Biochemist: The target is a nuclease from Alphaproteobacteria, possibly just one domain of it: MFRIFLIYFILLMFSQNTFSEEIKCSADKVAVIDADTISVCDLKIRLNGISAAERGHITYNSCKIRTKKIIHKSDEISCKLTGEKTYDRFVGICKLTNNNIIVDLQEKIVGSGCARDCKRYSHGRYVKFETDKSRNLPLPNYCN

The starting design is a 63-residue minibinder: QPNGDDDDGADFSVEEVLNLMAIQERQHAARVAAGTNSEEDEREYEDLMEFLEEQLAEARARQ

The predicted pose of the binder on its target:
């Protein structure tokens, strides 16, 4: 009796781990809200672990267009949702596919100078992709 | 990751694209004059300007 319930409980634990939410759609249908927030398959995604400059910063509009270019030059986007929501957005980690080459979207945005690592949420994952431009961006207090 | 600022997701307007093009042209000219415009910088500039021309055409079509 208990061994059957333990096996069932273990299977439920594995099932939860294997059913992570992932969305995928054509990259040309992505709407770019700003350099750390996009709409994928009509779902608003806050890109986990990075911080772009906010409205009013001199890089805001140029980084919005650079982010749009990064995404729309690819064939497909795939986002793994963390299950967190912030305001009306899901938190996600996204990958771009172009001719079967897969790249991390957050890495590309940081490397373009348009965002910096947000250590509290990234655990330092994107620090090595930062440039002088990205390191000069404001870092919000919530990233610490 | 908090950020309560606007999230309108609007496409770029014609005015916004033209302003972005002007900014990129000025920055490119400054790099050339300073002798700091690498071959990679030139390629990136050309690619970005081509993309901005596409965005301008799309914005005009929405008017």
């Amino acid at each position: 009796m208990f061994r059957i319930f333990l096996i069932y409980f273990i299977l439920l634990m594995f099932s939860q781990n294997t059913f992570s939410e992932e969305i995928k759609c054509s990259a040309d249908k992505v709407a770019v809200i700003d350099a750390d927030t996009i709409s994928v398959c009509d779902l608003k995604i806050r890109l986990n672990g990075i911080s772009a400059a906010e409205r009013g910063h001199i890089t805001y509009n140029s980084c919005k267009i650079r982010t749009k270019k990064i995404i729309h030059k690819s064939d497909e986007i795939s986002c793994k949702l963390t299950g967190e929501k912030t305001y009306d957005r899901f938190v996600g980690i996204c990958k771009l596919t172009n001719n079967n080459i897969i790249v991390d979207l957050q890495e590309k945005i940081v490397g373009s100078g348009c965002a910096r690592d947000c250590k509290r949420y990234s655990h330092g994952r994107y620090v090595k992709f930062e440039t002088d431009k990205s390191r000069n961006l404001p870092l919000p207090n919530y990233c610490n | 990751q908090p950020n309560g600022d606007d999230d309108d997701g609007a496409d770029f307007s014609v005015e916004e694209v033209l302003n972005l093009m002007a900014i990129q042209e000025r920055q490119h000219a400054a790099r050339v004059a300073a002798g700091t415009n690498s071959e990679e910088d030139e390629r990136e500039y050309e690619d970005l300007m081509e993309f901005l021309e596409e965005q301008l055409a799309e914005a005009r079509a929405r008017q």

Where do they meet?

Structural biologist: Mainly along a target helix, where hydrophobic Ile65 lies among Asn61, Lys64, Arg66, Lys68, Lys69 and His72. The binder covers it with Phe12 from its long N-terminal loop, Leu20 from helix 1, and Leu48, Phe51 and Leu52 from helix 2. All the structures and outcomes here are computed predictions, untested by experiment.

Biochemist: If we swap in D5S for the first round, does the binder hold onto the target any differently?

Structural biologist: Not really; the predicted hold is about the same. In the binder's loop, Asp5 has no stable partner, whereas Ser5 hydrogen-bonds to the target's Asp34 and Tyr60. Such exposed bonds may do little more than replace bonds to water. The start remains our working design.

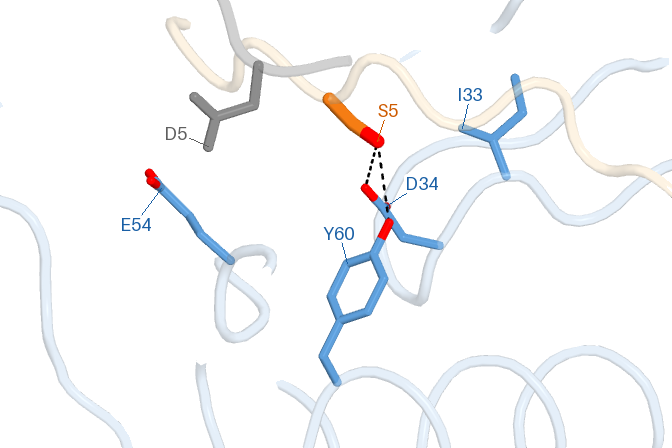
D5S near target Asp34 and Tyr60, with the old side chain in gray, the new one in orange and target residues in blue. Here and below, any dashes link polar atoms that lie close in one sampled model; the text counts only contacts that most of the models share.

Biochemist: Is D6E tolerated without loss of affinity?

Structural biologist: Yes, with predicted affinity essentially unchanged. The binder's loop residue Asp6 grazes target Arg55, while the longer Glu6 finds no lasting contact. Binder Asp7 gains a salt bridge to target Arg55 and a hydrogen bond to Tyr60, without evident benefit. We keep Asp6.

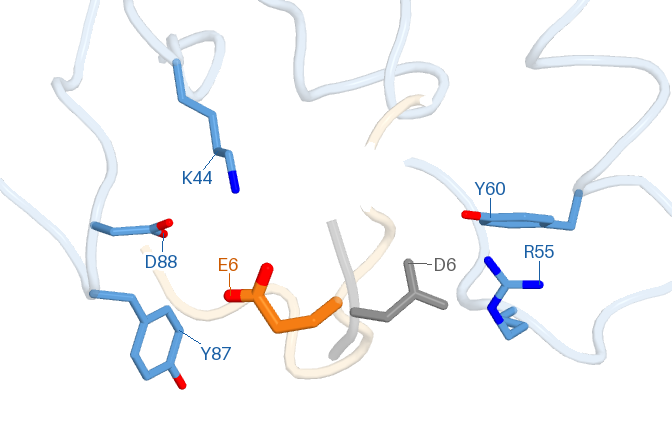
D6E, with target residues including Arg55 and Tyr60.

Biochemist: Does Q1N weaken or strengthen the association?

Structural biologist: Neither, in the model. At the binder's tip, Gln1 rests against target Tyr121; the shorter Asn1 only brushes target Tyr87 and Arg89. A chain end is probably too mobile for either arrangement to matter much, and Gln1 stays.

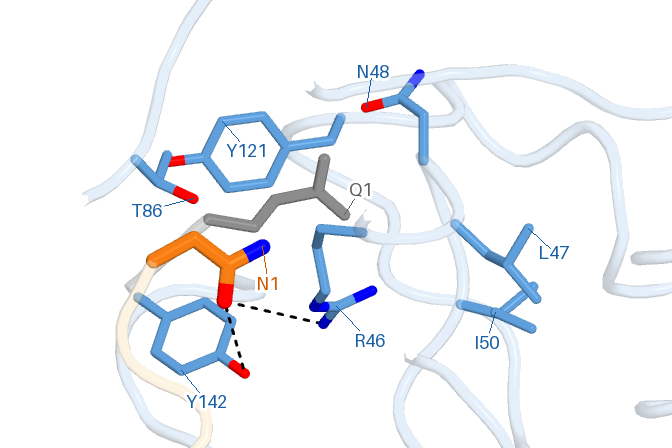
Q1N, with target residues including Tyr121 and Tyr142.

Biochemist: Does D5L give the target a stronger partner than the working design?

Structural biologist: Yes, a far stronger one is predicted. Where the binder's Asp5 had no stable contact, Leu5 just reaches target Ser39 and Asp42, too lightly to explain the gain. But the whole binder shifts. Its Glu16 forms a salt bridge with target Lys64, and its Ile23 and Gln24 settle against target Asn61 and Ser62. Meanwhile binder Phe12 leaves target Ile65, and binder Gln24 and Gln55 lose their hydrogen bonds to target Arg66 and Lys68.

The benefit may come from this new seating. Simply removing the charge seems insufficient, since serine does that too. D5L joins the working design.

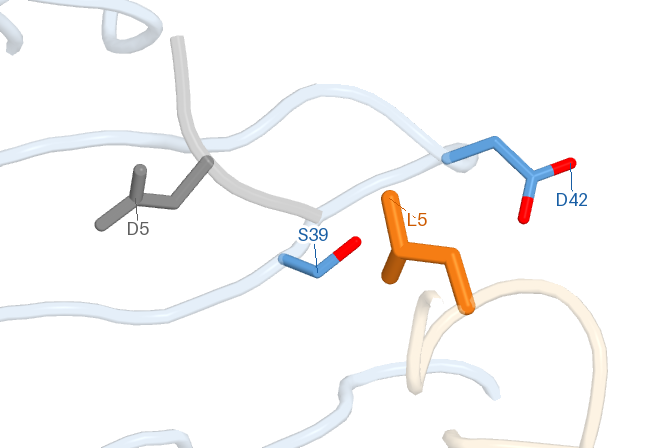
D5L near target Ser39 and Asp42, with the old binder superimposed on the new pose.

Biochemist: Do L5S, A10W and Q27M together hurt or help binding?

Structural biologist: They hurt badly in the prediction, leaving no reliable bound arrangement. In the working design, loop residue Ala10 nestles against target Lys29 and makes a backbone hydrogen bond with target Lys68, while Gln27 in helix 1 hydrogen-bonds to the backbone of target Ile58. Tryptophan may crowd the first spot, methionine cannot replace the amide's bond, and Leu5 is gone too. The effects can't be separated, and none of these replacements is kept.

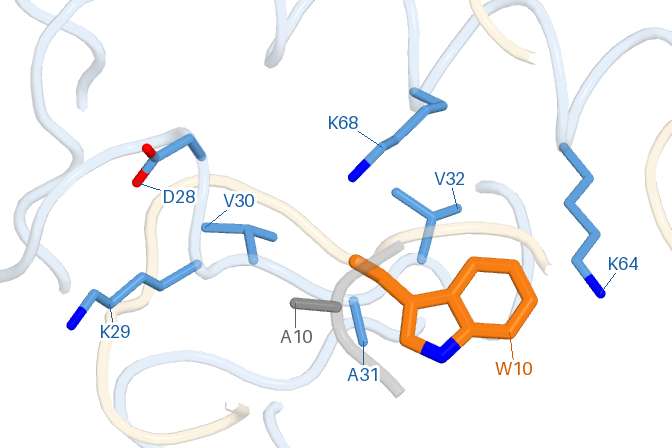
A10W overlaid on the earlier pose, near target Lys29, Ala31 and Lys68.

Biochemist: Imagine the working design with only I23V, Q24H and Q55W changed. How would its affinity compare?

Structural biologist: Its expected affinity is far lower, and its placement becomes uncertain. On binder helix 1, Ile23 lies against target Asn61, and Gln24 against target Ser62 and Ile65. A shorter valine and a rigid histidine ring might spoil that fit. On helix 2, binder Gln55 only skims target Lys68 and His72, where tryptophan may not find room. We drop all three.

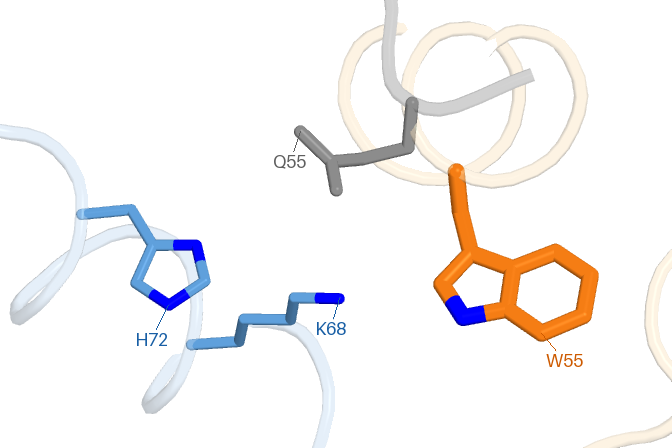
Q55W beside target Lys68 and His72.

Biochemist: If we swap in D11K, F12W and E16K, does the hold change?

Structural biologist: Yes, the binder is predicted to hold on better. Its Phe12 lay against target Lys68, and the larger Trp12 spans both Lys68 and Ile65, plausibly burying more hydrophobic surface. Binder Lys11 lightly touches target Asp28 and Lys68, putting a positive charge near Asp28 where there was a negative one.

E16K looks unfavorable, turning the salt bridge with target Lys64 into a meeting of like charges. Elsewhere, target Lys133 switches its salt bridge from binder Glu40 to Glu44. No single replacement can take the credit, and all three are carried forward.

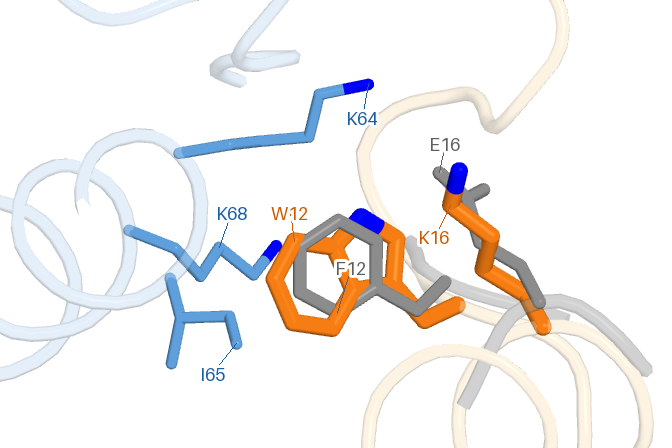
F12W and E16K with target Lys64, Ile65 and Lys68.

Biochemist: Is F51Q tolerated without loss of affinity?

Structural biologist: No, computed affinity falls sharply. From binder helix 2, Phe51 lies across target Ile65, Lys68, Lys69 and His72. Its ring suits both the isoleucine and the hydrocarbon stems of the lysines. Polar glutamine probably cannot fill that role, and no dependable complex emerges. Phe51 stays.

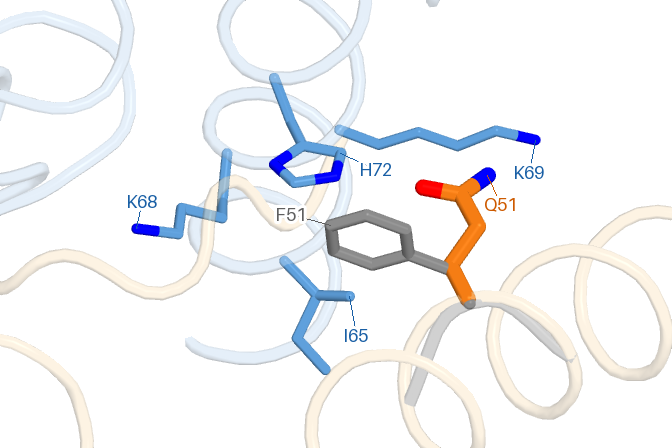
F51Q overlaid on the earlier pose, among target Ile65, Lys68, Lys69 and His72.

Biochemist: Do K16Y, Q24A and L48R weaken or strengthen the association?

Structural biologist: They greatly weaken it in the model, which finds no convincing placement. Leu48, on binder helix 2, sits against target Ser62, Ile65 and Arg66, so arginine would bring positive charge to an already basic patch. Alanine would trim binder Gln24's contact with Ser62 and Ile65. Either could outweigh any relief from removing binder Lys16 near target Lys64. The working design stands.

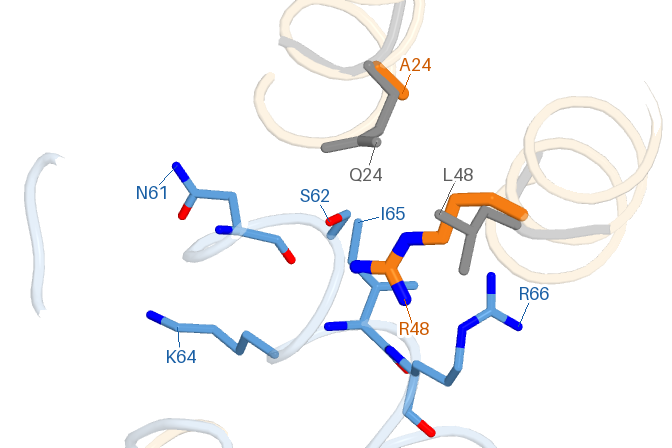
L48R and Q24A overlaid on the earlier pose, near target Ser62, Ile65 and Arg66.

Biochemist: Would I23L, Q24Y and F51D make a stronger partner?

Structural biologist: No, a far weaker one is predicted, with no well-defined binding position. Aspartate removes the binder's Phe51 ring from target Ile65 and its neighbors, a likely cost given F51Q. However, reshaping binder Ile23 against target Asn61 and enlarging binder Gln24 against target Ser62 could also contribute. None is kept.

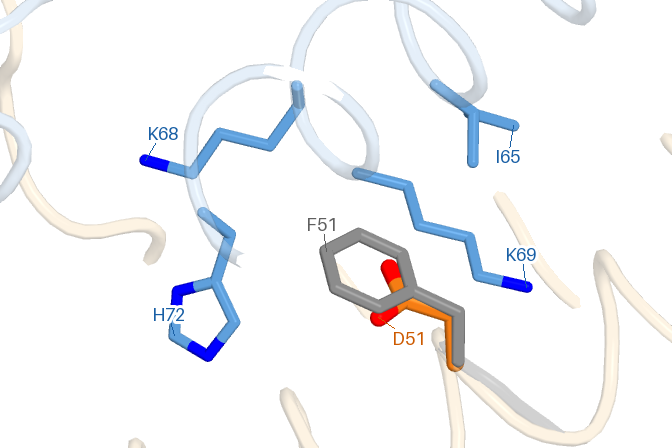
F51D overlaid on the earlier pose, with target Ile65, Lys68, Lys69 and His72.

Biochemist: Say whether E40K hurts or helps.

Structural biologist: It hurts predicted binding severely. Glu40, on binder helix 2, makes only glancing contact with target Lys133, yet the lysine variant has no settled placement. That contact hardly explains so large a loss, though Lys40 might repel Lys133 and disturb the acidic cluster facing it. We keep Glu40.

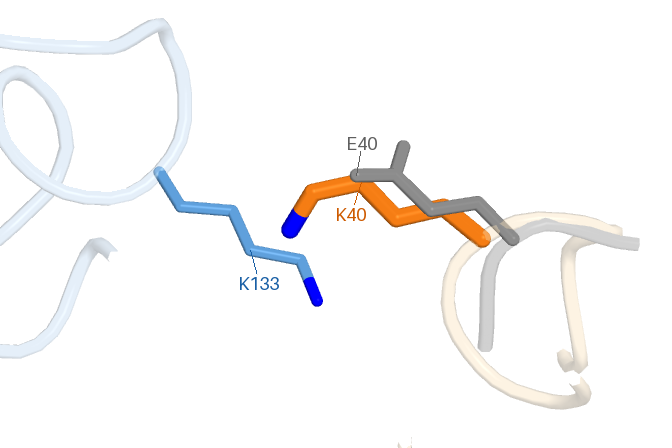
E40K overlaid on the earlier pose, near target Lys133.

Biochemist: Imagine a version differing only by A10Q. How does its affinity compare?

Structural biologist: It is predicted to be much lower, and the binder can't be placed reliably. Its small Ala10 fits against target Lys29 while making the backbone hydrogen bond with target Lys68. A longer side chain may push the loop away and cost both contacts. Ala10 stays.

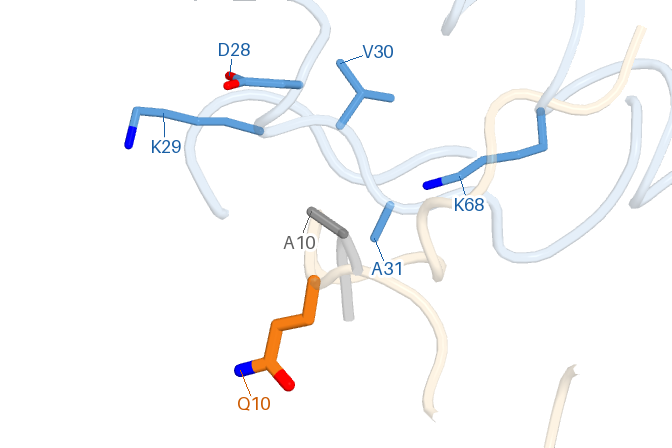
A10Q overlaid on the earlier pose, near target Lys29, Ala31 and Lys68.

Biochemist: With A10D, D41E and E58H swapped in, does the binder hold on differently?

Structural biologist: Yes, its modelled hold is weaker. Binder Asp10 preserves alanine's contacts and adds target Ala31, so not every larger residue dislodges the loop. On binder helix 2, Asp41's salt bridge with target Lys133 dwindles to a light touch with Glu41, and His58 loses Glu58's faint contact with target His72. The lost bridge is a plausible cause, but this round doesn't isolate it. We keep none of them.

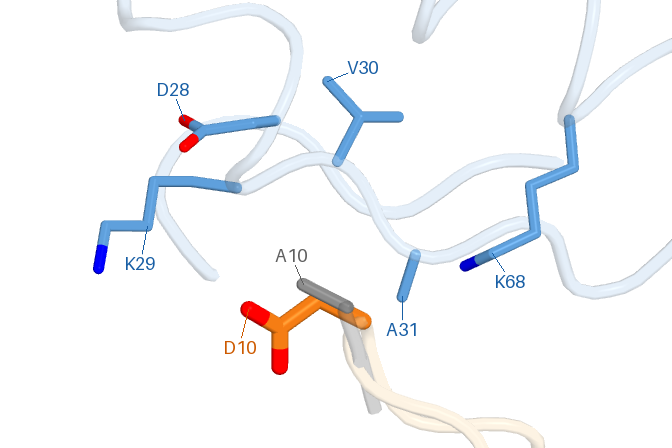
A10D with target Lys29, Ala31 and Lys68.

Biochemist: Is E44V tolerated?

Structural biologist: No, much of the predicted affinity is lost, along with any clear bound arrangement. Glu44, on binder helix 2, forms a salt bridge with target Lys133, which short, uncharged valine cannot do. That suggests the charge pairing matters, and Glu44 stays.

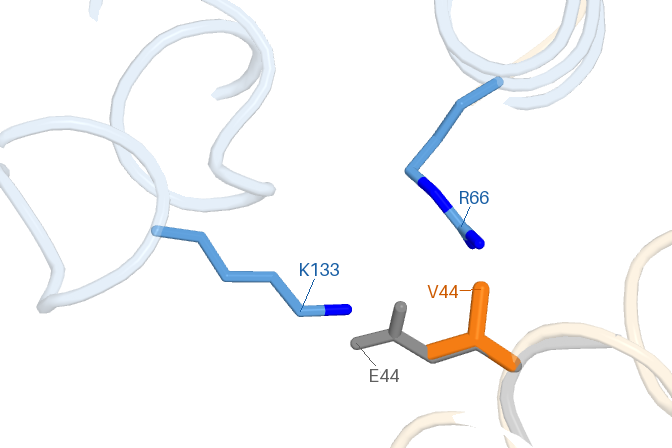
E44V overlaid on the earlier pose, with target Arg66 and Lys133.

Biochemist: Does F51R weaken or strengthen the association?

Structural biologist: It weakens it greatly in the prediction, leaving no trustworthy complex. Arginine would put a positive charge between target Lys68 and Lys69, where the binder's ring lay. Since neutral glutamine also fares badly, the shared problem is probably lost hydrophobic packing around target Ile65. We retain Phe51.

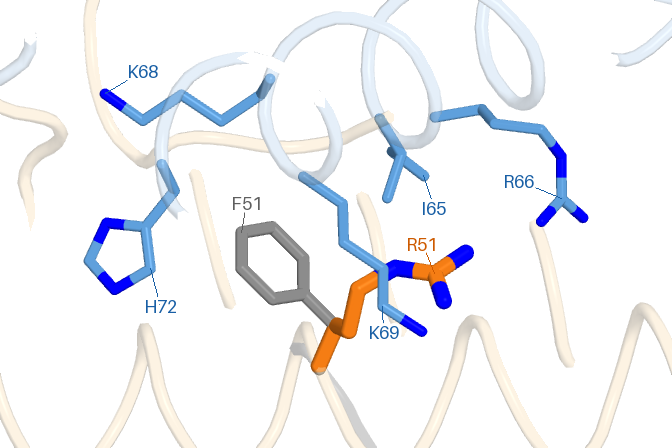
F51R overlaid on the earlier pose, among target Ile65, Lys68, Lys69 and His72.

Biochemist: Do K11Q, L20E and L52W give the target a stronger partner?

Structural biologist: No, the model gives a much weaker one that it cannot seat with confidence. Binder Leu20 and Leu52 close on target Ile65 from separate helices, with Leu20 also meeting target Asn61. Glutamate could bury a charge there, and tryptophan could overfill the space. The binder's loop also loses Lys11's charge, so the cause is unresolved. All three are dropped.

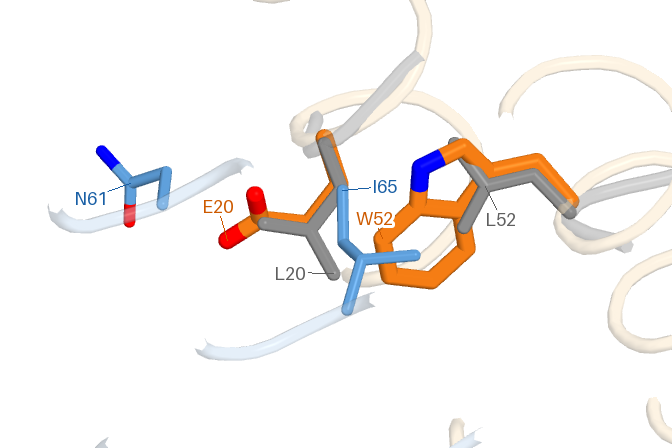
L20E and L52W overlaid on the earlier pose, beside target Asn61 and Ile65.

Biochemist: Does D47E hurt or help?

Structural biologist: Neither, as predicted. On binder helix 2, Asp47 forms salt bridges with target Arg66 and Lys69, whereas Glu47 merely brushes Lys69. Perhaps a negative charge nearby is enough without exact pairing. The working design keeps Asp47.

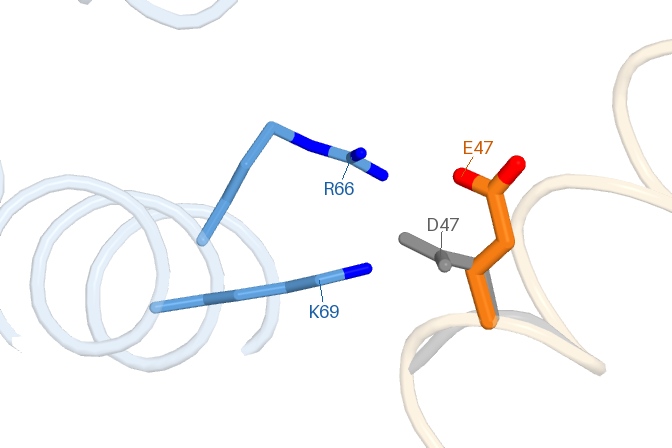
D47E with target Arg66 and Lys69.

Biochemist: Suppose only K11N differs. How does affinity compare?

Structural biologist: Computed affinity is far lower, with no secure placement. The binder's Lys11 only grazes target Asp28 and Lys68, so direct contacts don't account for it. Asparagine might lose a longer-range attraction to Asp28 or alter the loop's shape. Lys11 stays.

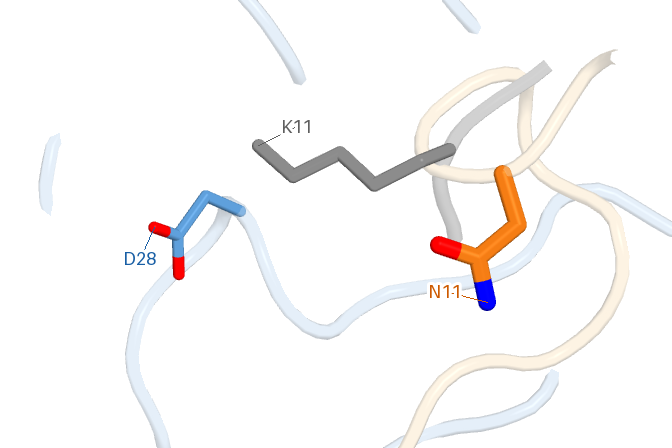
K11N overlaid on the earlier pose, near target Asp28.

Biochemist: If we swap in A10D, W12F and L48D, is the hold any different?

Structural biologist: Yes, the predicted hold is far weaker, and the binder shifts. Its Asp10 loses alanine's contacts with target Lys29 and Lys68, just reaching Ala31. Its Phe12 meets target Lys64 and Lys68 but gives up tryptophan's contact with Ile65. Binder Asp48 gains salt bridges to target Arg66 and Lys69, yet sets a charge against Ile65 where leucine was. The new bridges apparently cannot repay the combined losses, and the set is dropped.

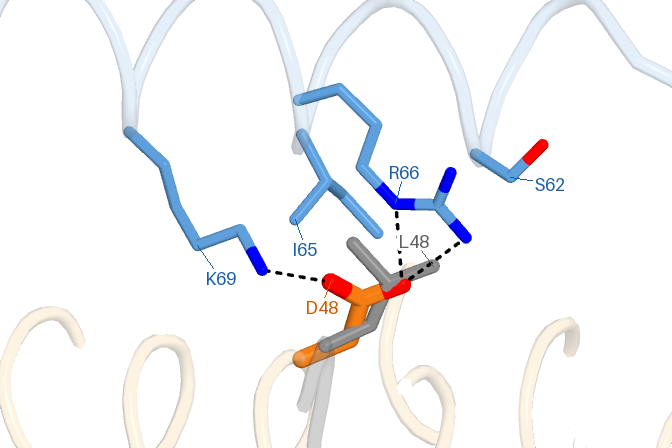
L48D with target Ser62, Ile65, Arg66 and Lys69.

Biochemist: Which design comes out best overall?

Structural biologist: The one carrying D5L, D11K, F12W and E16K, predicted to bind far better than the start: QPNGLDDDGAKWSVEKVLNLMAIQERQHAARVAAGTNSEEDEREYEDLMEFLEEQLAEARARQ

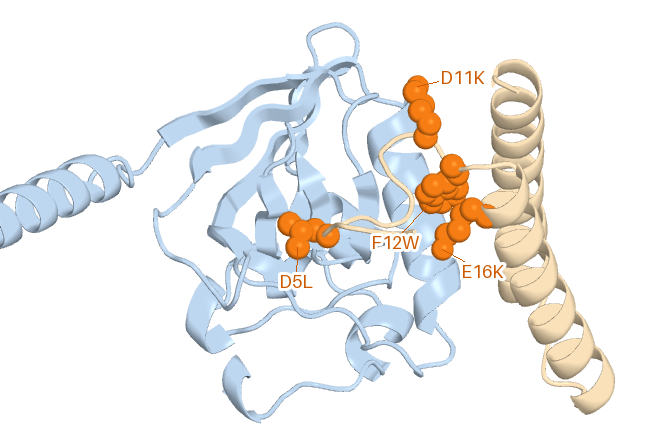
The whole final complex, with the target in pale blue, the binder in pale orange and side chains that differ from the start as orange spheres.

Biochemist: So what does this target want from a binder?

Structural biologist: The predictions favor hydrophobic cover for target Ile65 and the neighboring lysine stems, supplied by binder Trp12, Leu20, Leu48, Phe51 and Leu52. The case for the Phe51 ring is clearest, because the others change only in groups. Binder Ile23, Gln24 and Gln27 extend the interface toward target Asn61, Ser62 and Ile58.

Around that core, they favor acidic side chains on binder helix 2: Glu40, Asp41 and Glu44 near target Lys133, and either aspartate or glutamate at position 47. In the binder's loop, they favor leucine at 5, a small alanine at 10 and lysine at 11, even though positions 5 and 11 make little direct contact.

They argue against polar or charged residues in the hydrophobic core, long side chains at binder position 10, and removing or reversing the negative charges that face target Lys133.